Antibody design against the ribonuclease P protein component

This site on the bacterial ribonuclease P protein component mixes exposed aromatic and aliphatic side chains with lysines, arginines and open backbone groups. A binder has to cover the greasy patches while leaving the polar groups either paired or in water. The structures and binding outcomes here all come from computation, and none is measured.

Target sequence: MSRSQGKFKINKKDIIRNKNEIKDLFLNGNRFIYSNLTIIYKPDGEPGVGFFASKKLKGAVKRNRVKRILREAYRMNKEVFMGFKVIFYAQSLLDAEEVLKAFQAFKKGVRNGK

Starting antibody Fv: VH: QVQLVQSGAEVKKPGASVKVSCKASGYTLTRSDMSWVRQAPGQGLEWMGVIYQGGYTLYAQKLQGRVTMTTDTSTSTAYMELRSLRSDDTAVYYCARQGGIPFDVWGQGTTVTVSS VL: DIQMTQSPSSLSASVGDRVTITCRASEDILLDLSWYQQKPGKAPKLLIYATDRLHTGVPSRFSGSGSGTDFTLTISSLQPEDFATYYCQQTLSKPTFGQGTKLEIK

A model of the two together, with the target as the first chain:
């Protein structure tokens, strides 16, 4: 029995590429902090996601690795962030388990208030 | 007319607990996050923790295990409880609202004195 | 945790002076820096957030600048009500404050 693969993909238009939109989120978004992950978010009728890593992670390999882990976790858990535009900002290397714990904490801490 | 009004001054003995209240008016408590900040006499500001709008809490590592932050939505009141008090917990304790603009509204402060 | 270091710890100045206070973060905090004013016996008051955005009701003689790890608060012409202690704060991670800068009348 074949699964619907499409529901676990990130829609390319949902990736925030507009510099002003990124800036707005960083300047005006609420912060939700779990360990070394900061989730910056604003309510919005249109979905949007961005993936960032601190310059403290020296070298593109480490930064791209943590961005990949965040992207994969988001792809599998988009419903956690329904109704928000979000930026994920990683302060350190994070493994998939840590990221999923952060997503569960966000669900309880932000979405339960909805 | 956004305001945060805190409970009155407290004098405690070492080993006791204190619970400070912070009543919000002019906005909906559950639509913002609330941080707690303390200031020892003659010292700077020290962030203690935050309770997010849905009830999840994050505490400063130094205070982990001794502090509990809660909200009561029916009374629009946030609470911070600090247990196992020590003399170096003597401080003014503030609540502060946060959101997209960090710490834009502060309570007036609650003095807690811990002495034998 | 990200450490915030202010300079100077105290300074004396006269009404009408231009004053500069600096704040250094131990790691890159982008633009996620705020400035607060505190007078004795009072709660802190937000002056500037996001490095250079004035909070509502804050006089235009206050300005902020910087990025990354180095930030500056400037008061272009001191007024009598500006003598206070000033704190910087980052909120990119668990919030941390600088140790404060006490601005005294000369």
């Amino acid at each position: 029995m074949s699964r619907s693969q499409g529901k676990f993909k990130i829609n390319k238009k949902d990736i925030i590429r507009n510099k002003n939109e990124i800036k707005d989120l960083f300047l005006n978004g609420n912060r939700f902090i779990y360990s070394n992950l900061t989730i910056i978010y604003k309510p919005d009728g249109e979905p949007g996601v961005g993936f960032f890593a601190s310059k403290k992670l020296k070298g593109a390999v480490k930064r791209n690795r943590v961005k990949r882990i965040l992207r994969e976790a988001y792809r599998m858990n988009k419903e956690v962030f329904m109704g928000f535009k979000v930026i994920f900002y990683a302060q350190s290397l994070l493994d998939a388990e840590e990221v999923l714990k952060a997503f569960q904490a966000f669900k309880k801490g932000v979405r339960n208030g909805k | 007319q956004v305001q945060l009004v805190q409970s009155g001054a407290e004098v405690k003995k070492p080993g006791a607990s204190v619970k400070v209240s912070c009543k919000a008016s002019g906005y909906t408590l559950t639509r913002s996050d609330m941080s707690w900040v303390r200031q020892a006499p003659g010292q700077g500001l020290e962030w203690m923790g935050v309770i997010y709008q849905g009830g999840y809490t994050l505490y400063a590592q130094k205070l982990q295990g001794r502090v509990t932050m809660t909200t009561d939505t029916s009374t629009s009141t946030a609470y911070m409880e600090l247990r196992s008090l020590r003399s170096d917990d003597t401080a003014v304790y503030y609540c502060a609202r946060q959101g997209g603009i960090p710490f834009d509204v502060w309570g007036q402060g609650t003095t807690v004195t811990v002495s034998s | 945790d990200i450490q915030m270091t202010q300079s100077p710890s105290s300074l004396s100045a006269s009404v009408g002076d231009r004053v500069t206070i600096t704040c250094r973060a131990s790691e890159d905090i982008l633009l996620d820096l705020s400035w607060y004013q505190q007078k004795p016996g009072k709660a802190p008051k937000l002056l500037i957030y996001a490095t250079d955005r004035l909070h509502t009701g804050v006089p235009s003689r206050f300005s902020g600048s910087g990025s990354g790890t180095d930030f500056t608060l400037t008061i272009s012409s001191l007024q009598p009500e500006d003598f206070a202690t000033y704190y910087c704060q980052q909120t990119l991670s668990k919030p941390t404050f600088g140790q404060g800068t006490k601005l005294e009348i000369k």

HC and LC mark the binder's heavy and light chains, each numbered sequentially, and residues without a prefix belong to the target. Each round modifies the best design so far.

Round 1. LC Asp28→Arg + LC Ser93→Asn replaces an aspartate that grazes Lys55 and Tyr89 and a serine that grazes Ile33, Thr38 and Gln91. Predicted binding is down against the starting design, which stays. The asparagine hydrogen-bonds to Gln91, but the arginine finds no steady partner. A positive charge near Lys55 may cost more than the new bond returns.

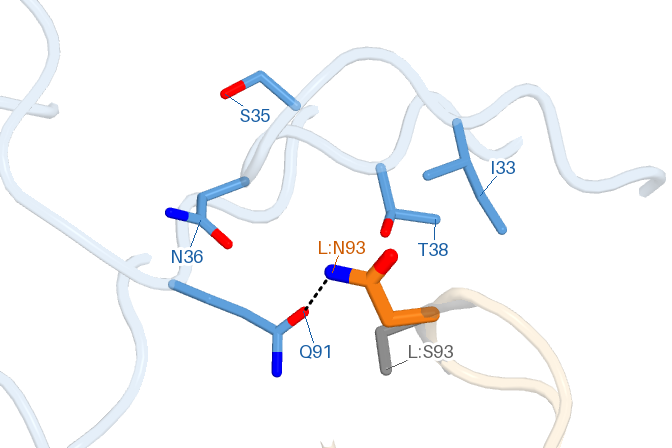
LC Ser93→Asn near Ile33, Thr38 and Gln91, with the old side chain gray, the new one orange and target residues blue. The close-ups each come from a single predicted structure, whose polar contacts are dashed; the description keeps to bonds found in a majority of the models.

Round 2. HC Gly54→Leu adds a side chain where CDR-H2 makes a backbone hydrogen bond with Gly109. It strengthens modelled binding and is carried forward. The bond survives, the leucine lies against Lys108 through Arg111, and HC Gln53 gains its own backbone bond to Gly109. The added packing probably steadies the loop against the end of this target helix.

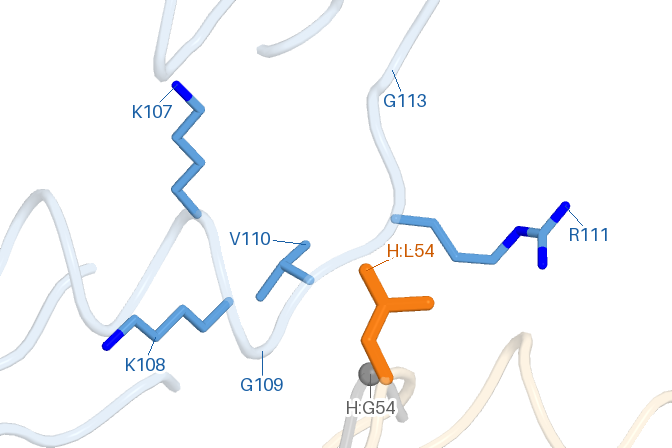
HC Gly54→Leu beside Lys108, Gly109, Val110 and Arg111.

Round 3. HC Gln53→Pro changes a residue that hydrogen-bonds to the backbones of Gly109 and Arg111. The variant is predicted to be far less able to bind and is dropped. Proline only brushes Gly109, and HC Leu54 loses its packing with Val110 and Arg111. With no backbone NH or polar side chain, proline likely cannot sustain this network.

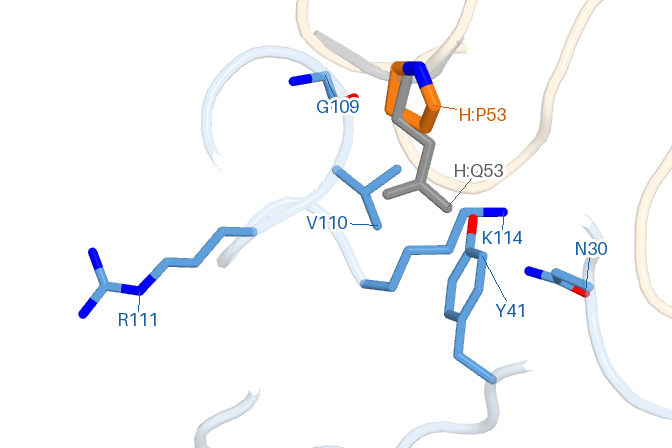
HC Gln53→Pro with Tyr41, Gly109, Val110 and Arg111.

Round 4. HC Thr30→Gln lengthens a CDR-H1 residue in slight contact with Arg111. The prediction shows essentially no change from the best design so far, so threonine stays. Glutamine's contact is just as faint, suggesting a peripheral position.

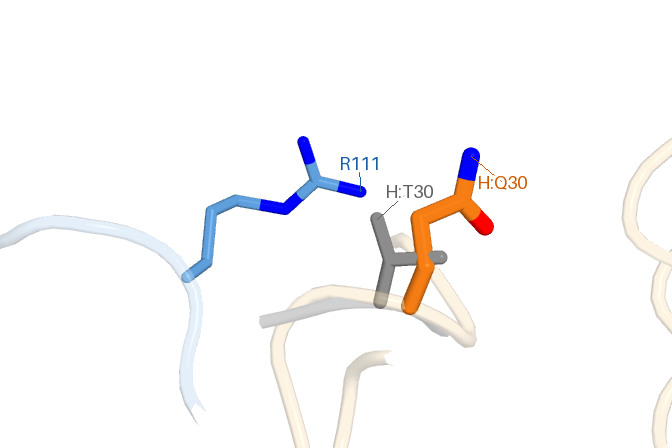
HC Thr30→Gln near Arg111.

Round 5. HC Tyr52→Gly + HC Tyr56→Phe alters two rings resting on Phe32. The first also meets Gly109 and hydrogen-bonds to the Ile33 backbone, while the second meets Ala105 and Lys108. Computed binding is sharply down, and both are discarded. The antibody adopts another pose, with the phenylalanine against a patch including Ile69, Met76 and Val99. Losing a whole ring plausibly unseats it, though the substitutions are not separated.

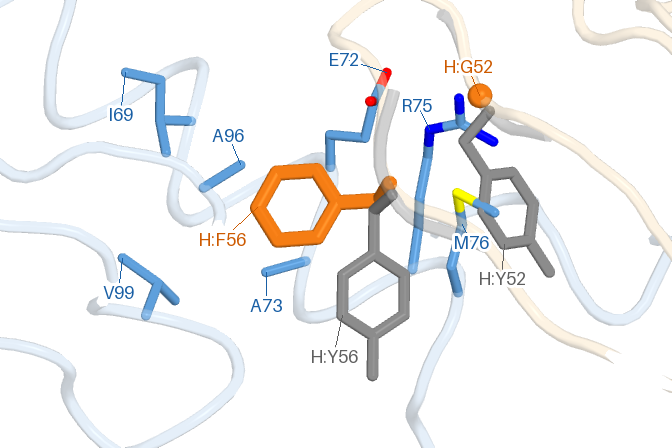
HC Tyr52→Gly + HC Tyr56→Phe near Ile69, Glu72, Met76 and Val99, with the old binder laid onto the new pose.

Round 6. HC Tyr52→Gly + HC Gly99→Tyr removes the same ring from Phe32 and adds one where CDR-H3 skims Gly29 and Asn30. The pair greatly weakens predicted binding and is dropped. No reliable pose emerges, so the added tyrosine apparently cannot make up for the missing one.

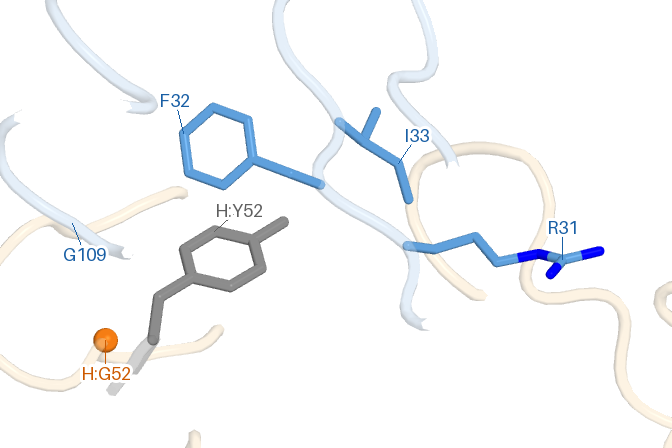
HC Tyr52→Gly with Arg31, Phe32, Ile33 and Gly109.

Round 7. LC Leu31→Ile + LC Ser93→Thr changes a leucine lying on Leu27 and the serine loosely touching Ile33, Thr38 and Gln91. The variant is expected to bind better, and both are kept. Isoleucine still meets Leu27, and threonine packs against Gln91, perhaps helped by its extra methyl group. Either could account for the gain, which comes even though LC Arg53 loses its hydrogen bond to Asn28 and approaches the like-charged Lys23.

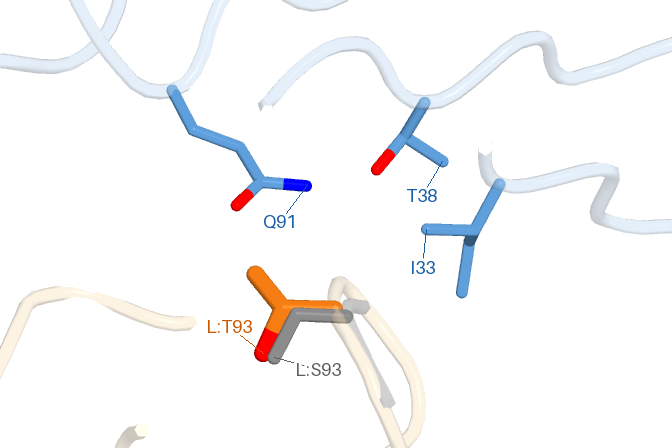
LC Ser93→Thr beside Ile33, Thr38 and Gln91.

Round 8. HC Tyr56→Trp + LC Arg53→Leu replaces a tyrosine against Phe32, Tyr34 and Ala105 and an arginine on Leu27, near Lys23. The result is a predicted regression from the best design so far, and neither is kept. Tryptophan retains those contacts and adds Lys108, while leucine keeps Leu27 without the charge repulsion. The contacts do not explain the loss.

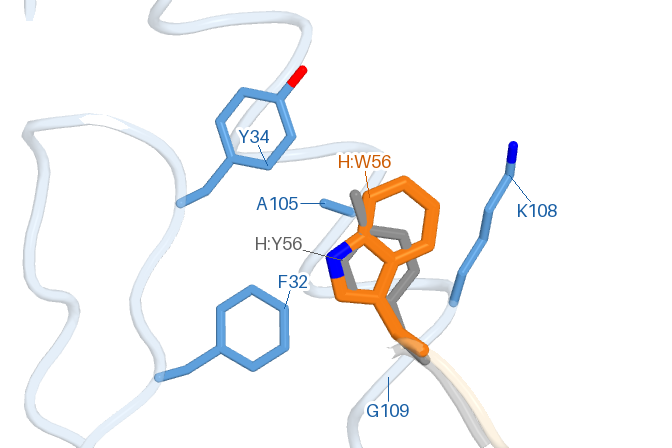
HC Tyr56→Trp among Phe32, Tyr34, Ala105 and Lys108.

Round 9. HC Tyr52→Asn changes only the residue that lies on Phe32 and Gly109 and bonds to the Ile33 backbone. Modelled binding is far down, and tyrosine stays. The antibody cannot be placed with confidence. A short amide probably supplies neither the ring's surface nor its reach.

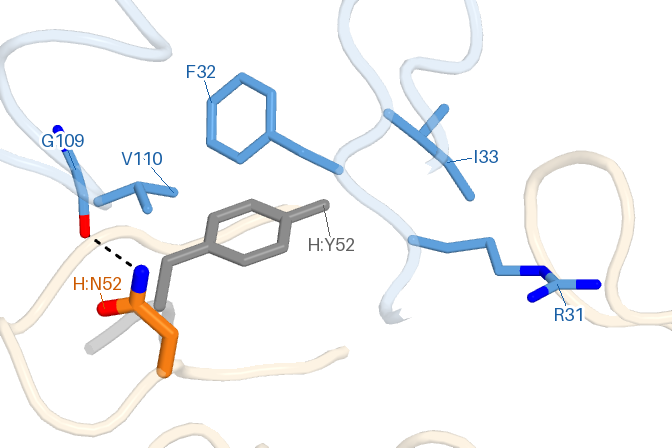
HC Tyr52→Asn near Phe32, Ile33 and Gly109.

Round 10. HC Tyr52→Ile + HC Gln53→Tyr replaces that tyrosine on Phe32 along with the glutamine engaging Gly109, Val110 and Arg111. This severely weakens computed binding and is discarded. There is no dependable pose to inspect, but the pair may disrupt CDR-H2's hold on both target segments.

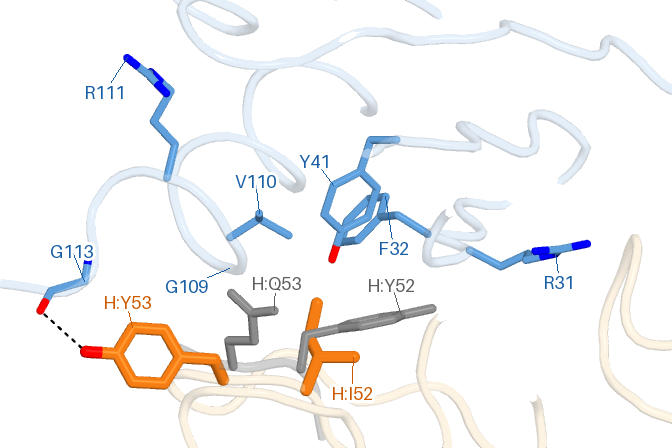
HC Tyr52→Ile + HC Gln53→Tyr with Phe32, Tyr41, Gly109 and Arg111.

Round 11. HC Ile101→Pro + LC Arg53→Tyr changes a CDR-H3 residue with no lasting target contact and the arginine by Leu27 and Lys23. The variant is predicted to be better able to bind, and both carry forward. Tyrosine rests on Leu27, which proline just reaches. LC Tyr49 gains packing with Leu27, LC Ile31 with Lys23, and LC Asp32 with Phe26. HC Arg31 leaves the like-charged Arg111, and HC Tyr52 loses its packing with Gly109. Reduced repulsion, a stiffer loop or both may help the light chain settle.

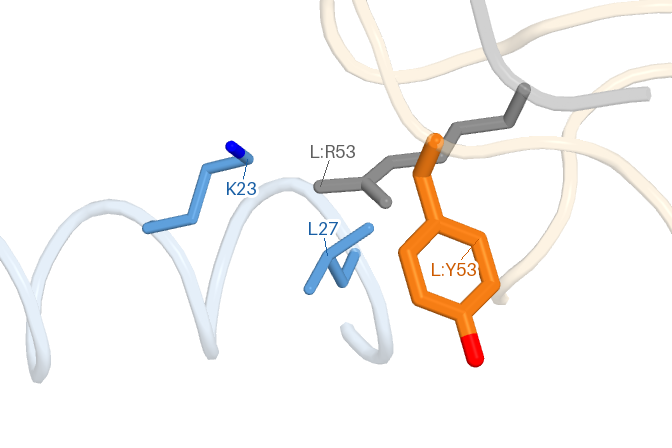
LC Arg53→Tyr beside Lys23 and Leu27.

Round 12. HC Gly100→Arg puts a long side chain on a residue whose backbone bonds to Asn30. The computed outcome is about level with the best design so far, so glycine stays. Arginine hydrogen-bonds to Asn30 and the Asn28 backbone and also lies against Gly29 and Pro43. The cost of ordering and desolvating it may cancel these gains.

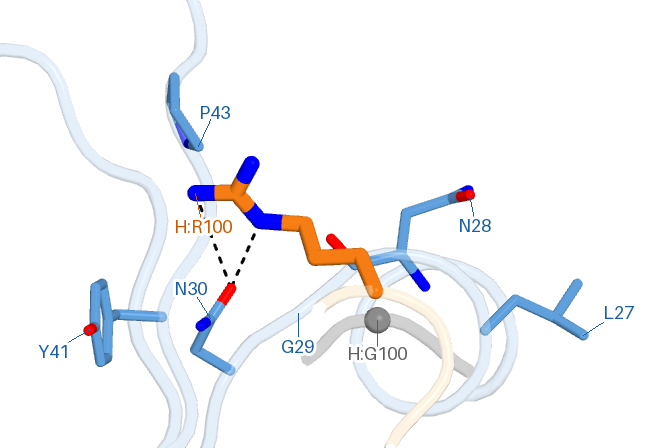
HC Gly100→Arg among Asn28, Gly29, Asn30 and Pro43.

Round 13. LC Tyr49→Phe removes the hydroxyl from a framework ring against Leu27. Predicted binding is roughly flat, and tyrosine is retained. Phenylalanine makes the same contact, suggesting that the ring is enough.

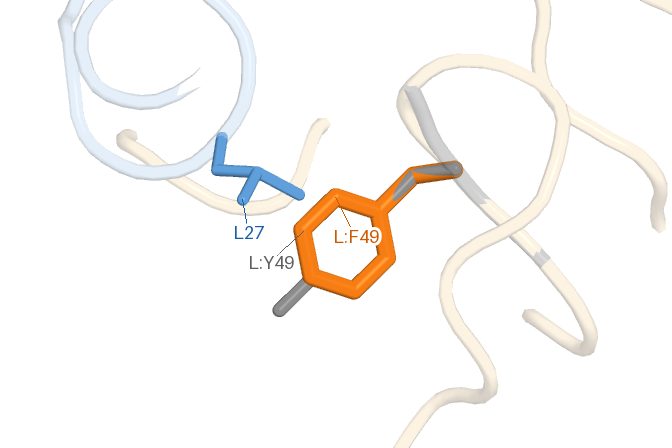
LC Tyr49→Phe next to Leu27.

Round 14. HC Tyr52→Trp + LC Tyr53→Arg enlarges the ring at Phe32 and Ile33 and restores arginine at Leu27. The pair weakens modelled binding and is dropped. Tryptophan covers Arg31 through Ile33 but bonds to the backbone of Arg31 instead of Ile33, and HC Gln53 loses a hydrogen bond to Tyr41. Arginine still meets Leu27. The larger ring may shift CDR-H2, though the arginine could also contribute.

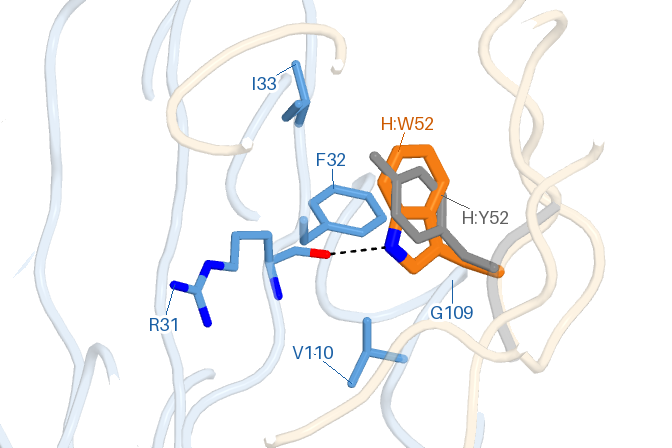
HC Tyr52→Trp with Arg31, Phe32 and Ile33.

Round 15. HC Tyr52→Phe + LC Leu92→Arg takes the hydroxyl from the tyrosine bonded to Ile33 and replaces a leucine that lies on Phe26 and Tyr89, its backbone bonded to Thr38. The variant is expected to be much less able to bind and is discarded. No trustworthy pose results. A lost hydrogen bond, a charge forced into a nonpolar patch, or both could be responsible.

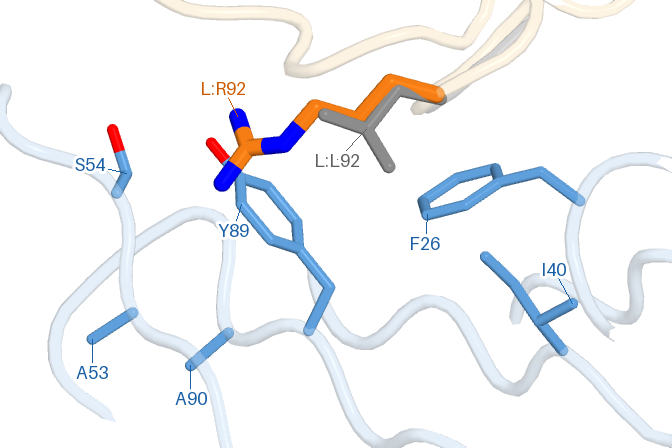
LC Leu92→Arg near Phe26, Ile40 and Tyr89, with the variant laid onto the earlier design's pose.

Round 16. LC Tyr53→Lys + LC Thr91→Ile changes the ring on Leu27 and a threonine that grazes Arg31. The prediction is about unchanged from the best design so far, and neither is adopted. Lysine keeps the Leu27 contact and isoleucine packs against Arg31, while LC Leu92 loses its packing with Phe26. Gains and losses may balance, and a positive charge at LC position 53 appears tolerable in this setting.

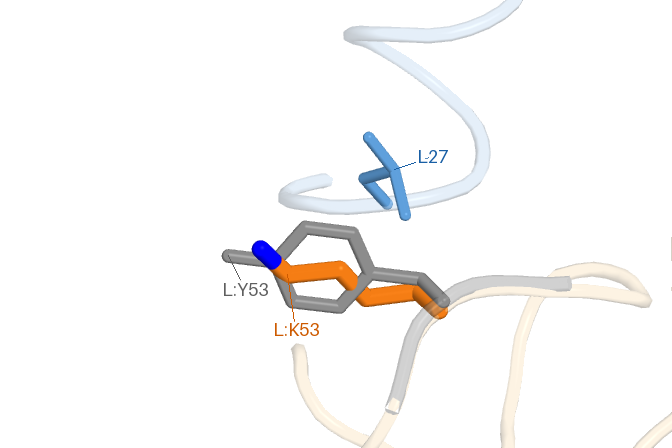
LC Tyr53→Lys next to Leu27.

The best design overall comes from round 11 and carries HC Gly54→Leu + HC Ile101→Pro + LC Leu31→Ile + LC Arg53→Tyr + LC Ser93→Thr. It is predicted to bind far better than the start, with a confidently modelled interface.

Final sequence: VH: QVQLVQSGAEVKKPGASVKVSCKASGYTLTRSDMSWVRQAPGQGLEWMGVIYQLGYTLYAQKLQGRVTMTTDTSTSTAYMELRSLRSDDTAVYYCARQGGPPFDVWGQGTTVTVSS VL: DIQMTQSPSSLSASVGDRVTITCRASEDILIDLSWYQQKPGKAPKLLIYATDYLHTGVPSRFSGSGSGTDFTLTISSLQPEDFATYYCQQTLTKPTFGQGTKLEIK

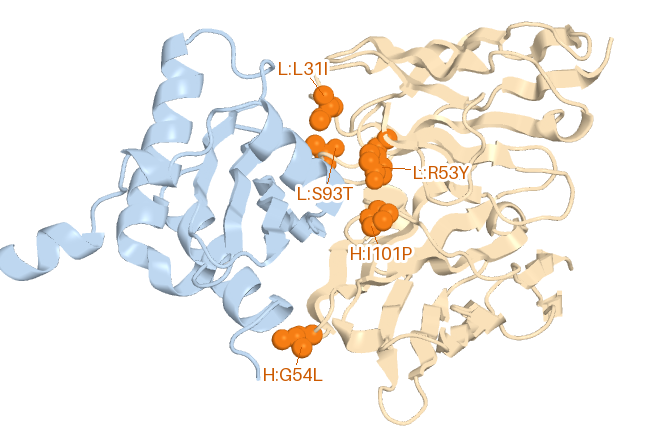
The final complex, with the target pale blue, the binder pale orange and side chains that differ from the start as orange spheres.

On the heavy chain, the predictions favor a tyrosine at position 52 that rests on Phe32 and hydrogen-bonds to the Ile33 backbone. Every variant lacking it fares worse, although only asparagine is tried alone. They also favor polar HC Gln53 near Tyr41 and aliphatic HC Leu54 against Gly109 and Val110, with HC Tyr56 covering Phe32 and Tyr34.

On the light chain, they favor nonpolar and aromatic cover for Phe26, Leu27 and Tyr89, supplied by LC Leu30, LC Ile31, LC Tyr49, LC Tyr53 and LC Leu92, with LC Thr93 against Gln91. Acidic side chains answer the surrounding positive charges: LC Glu27 pairs with Lys56, LC Asp28 with Lys55, LC Asp32 with Arg31 and LC Asp52 with Lys23.

The predictions disfavor proline at HC position 53 and, on the evidence of paired substitutions only, arginine at LC positions 28 and 92 and tryptophan at HC positions 52 and 56. The longer side chains tried at HC positions 30 and 100 bring no predicted gain, even where they add contacts.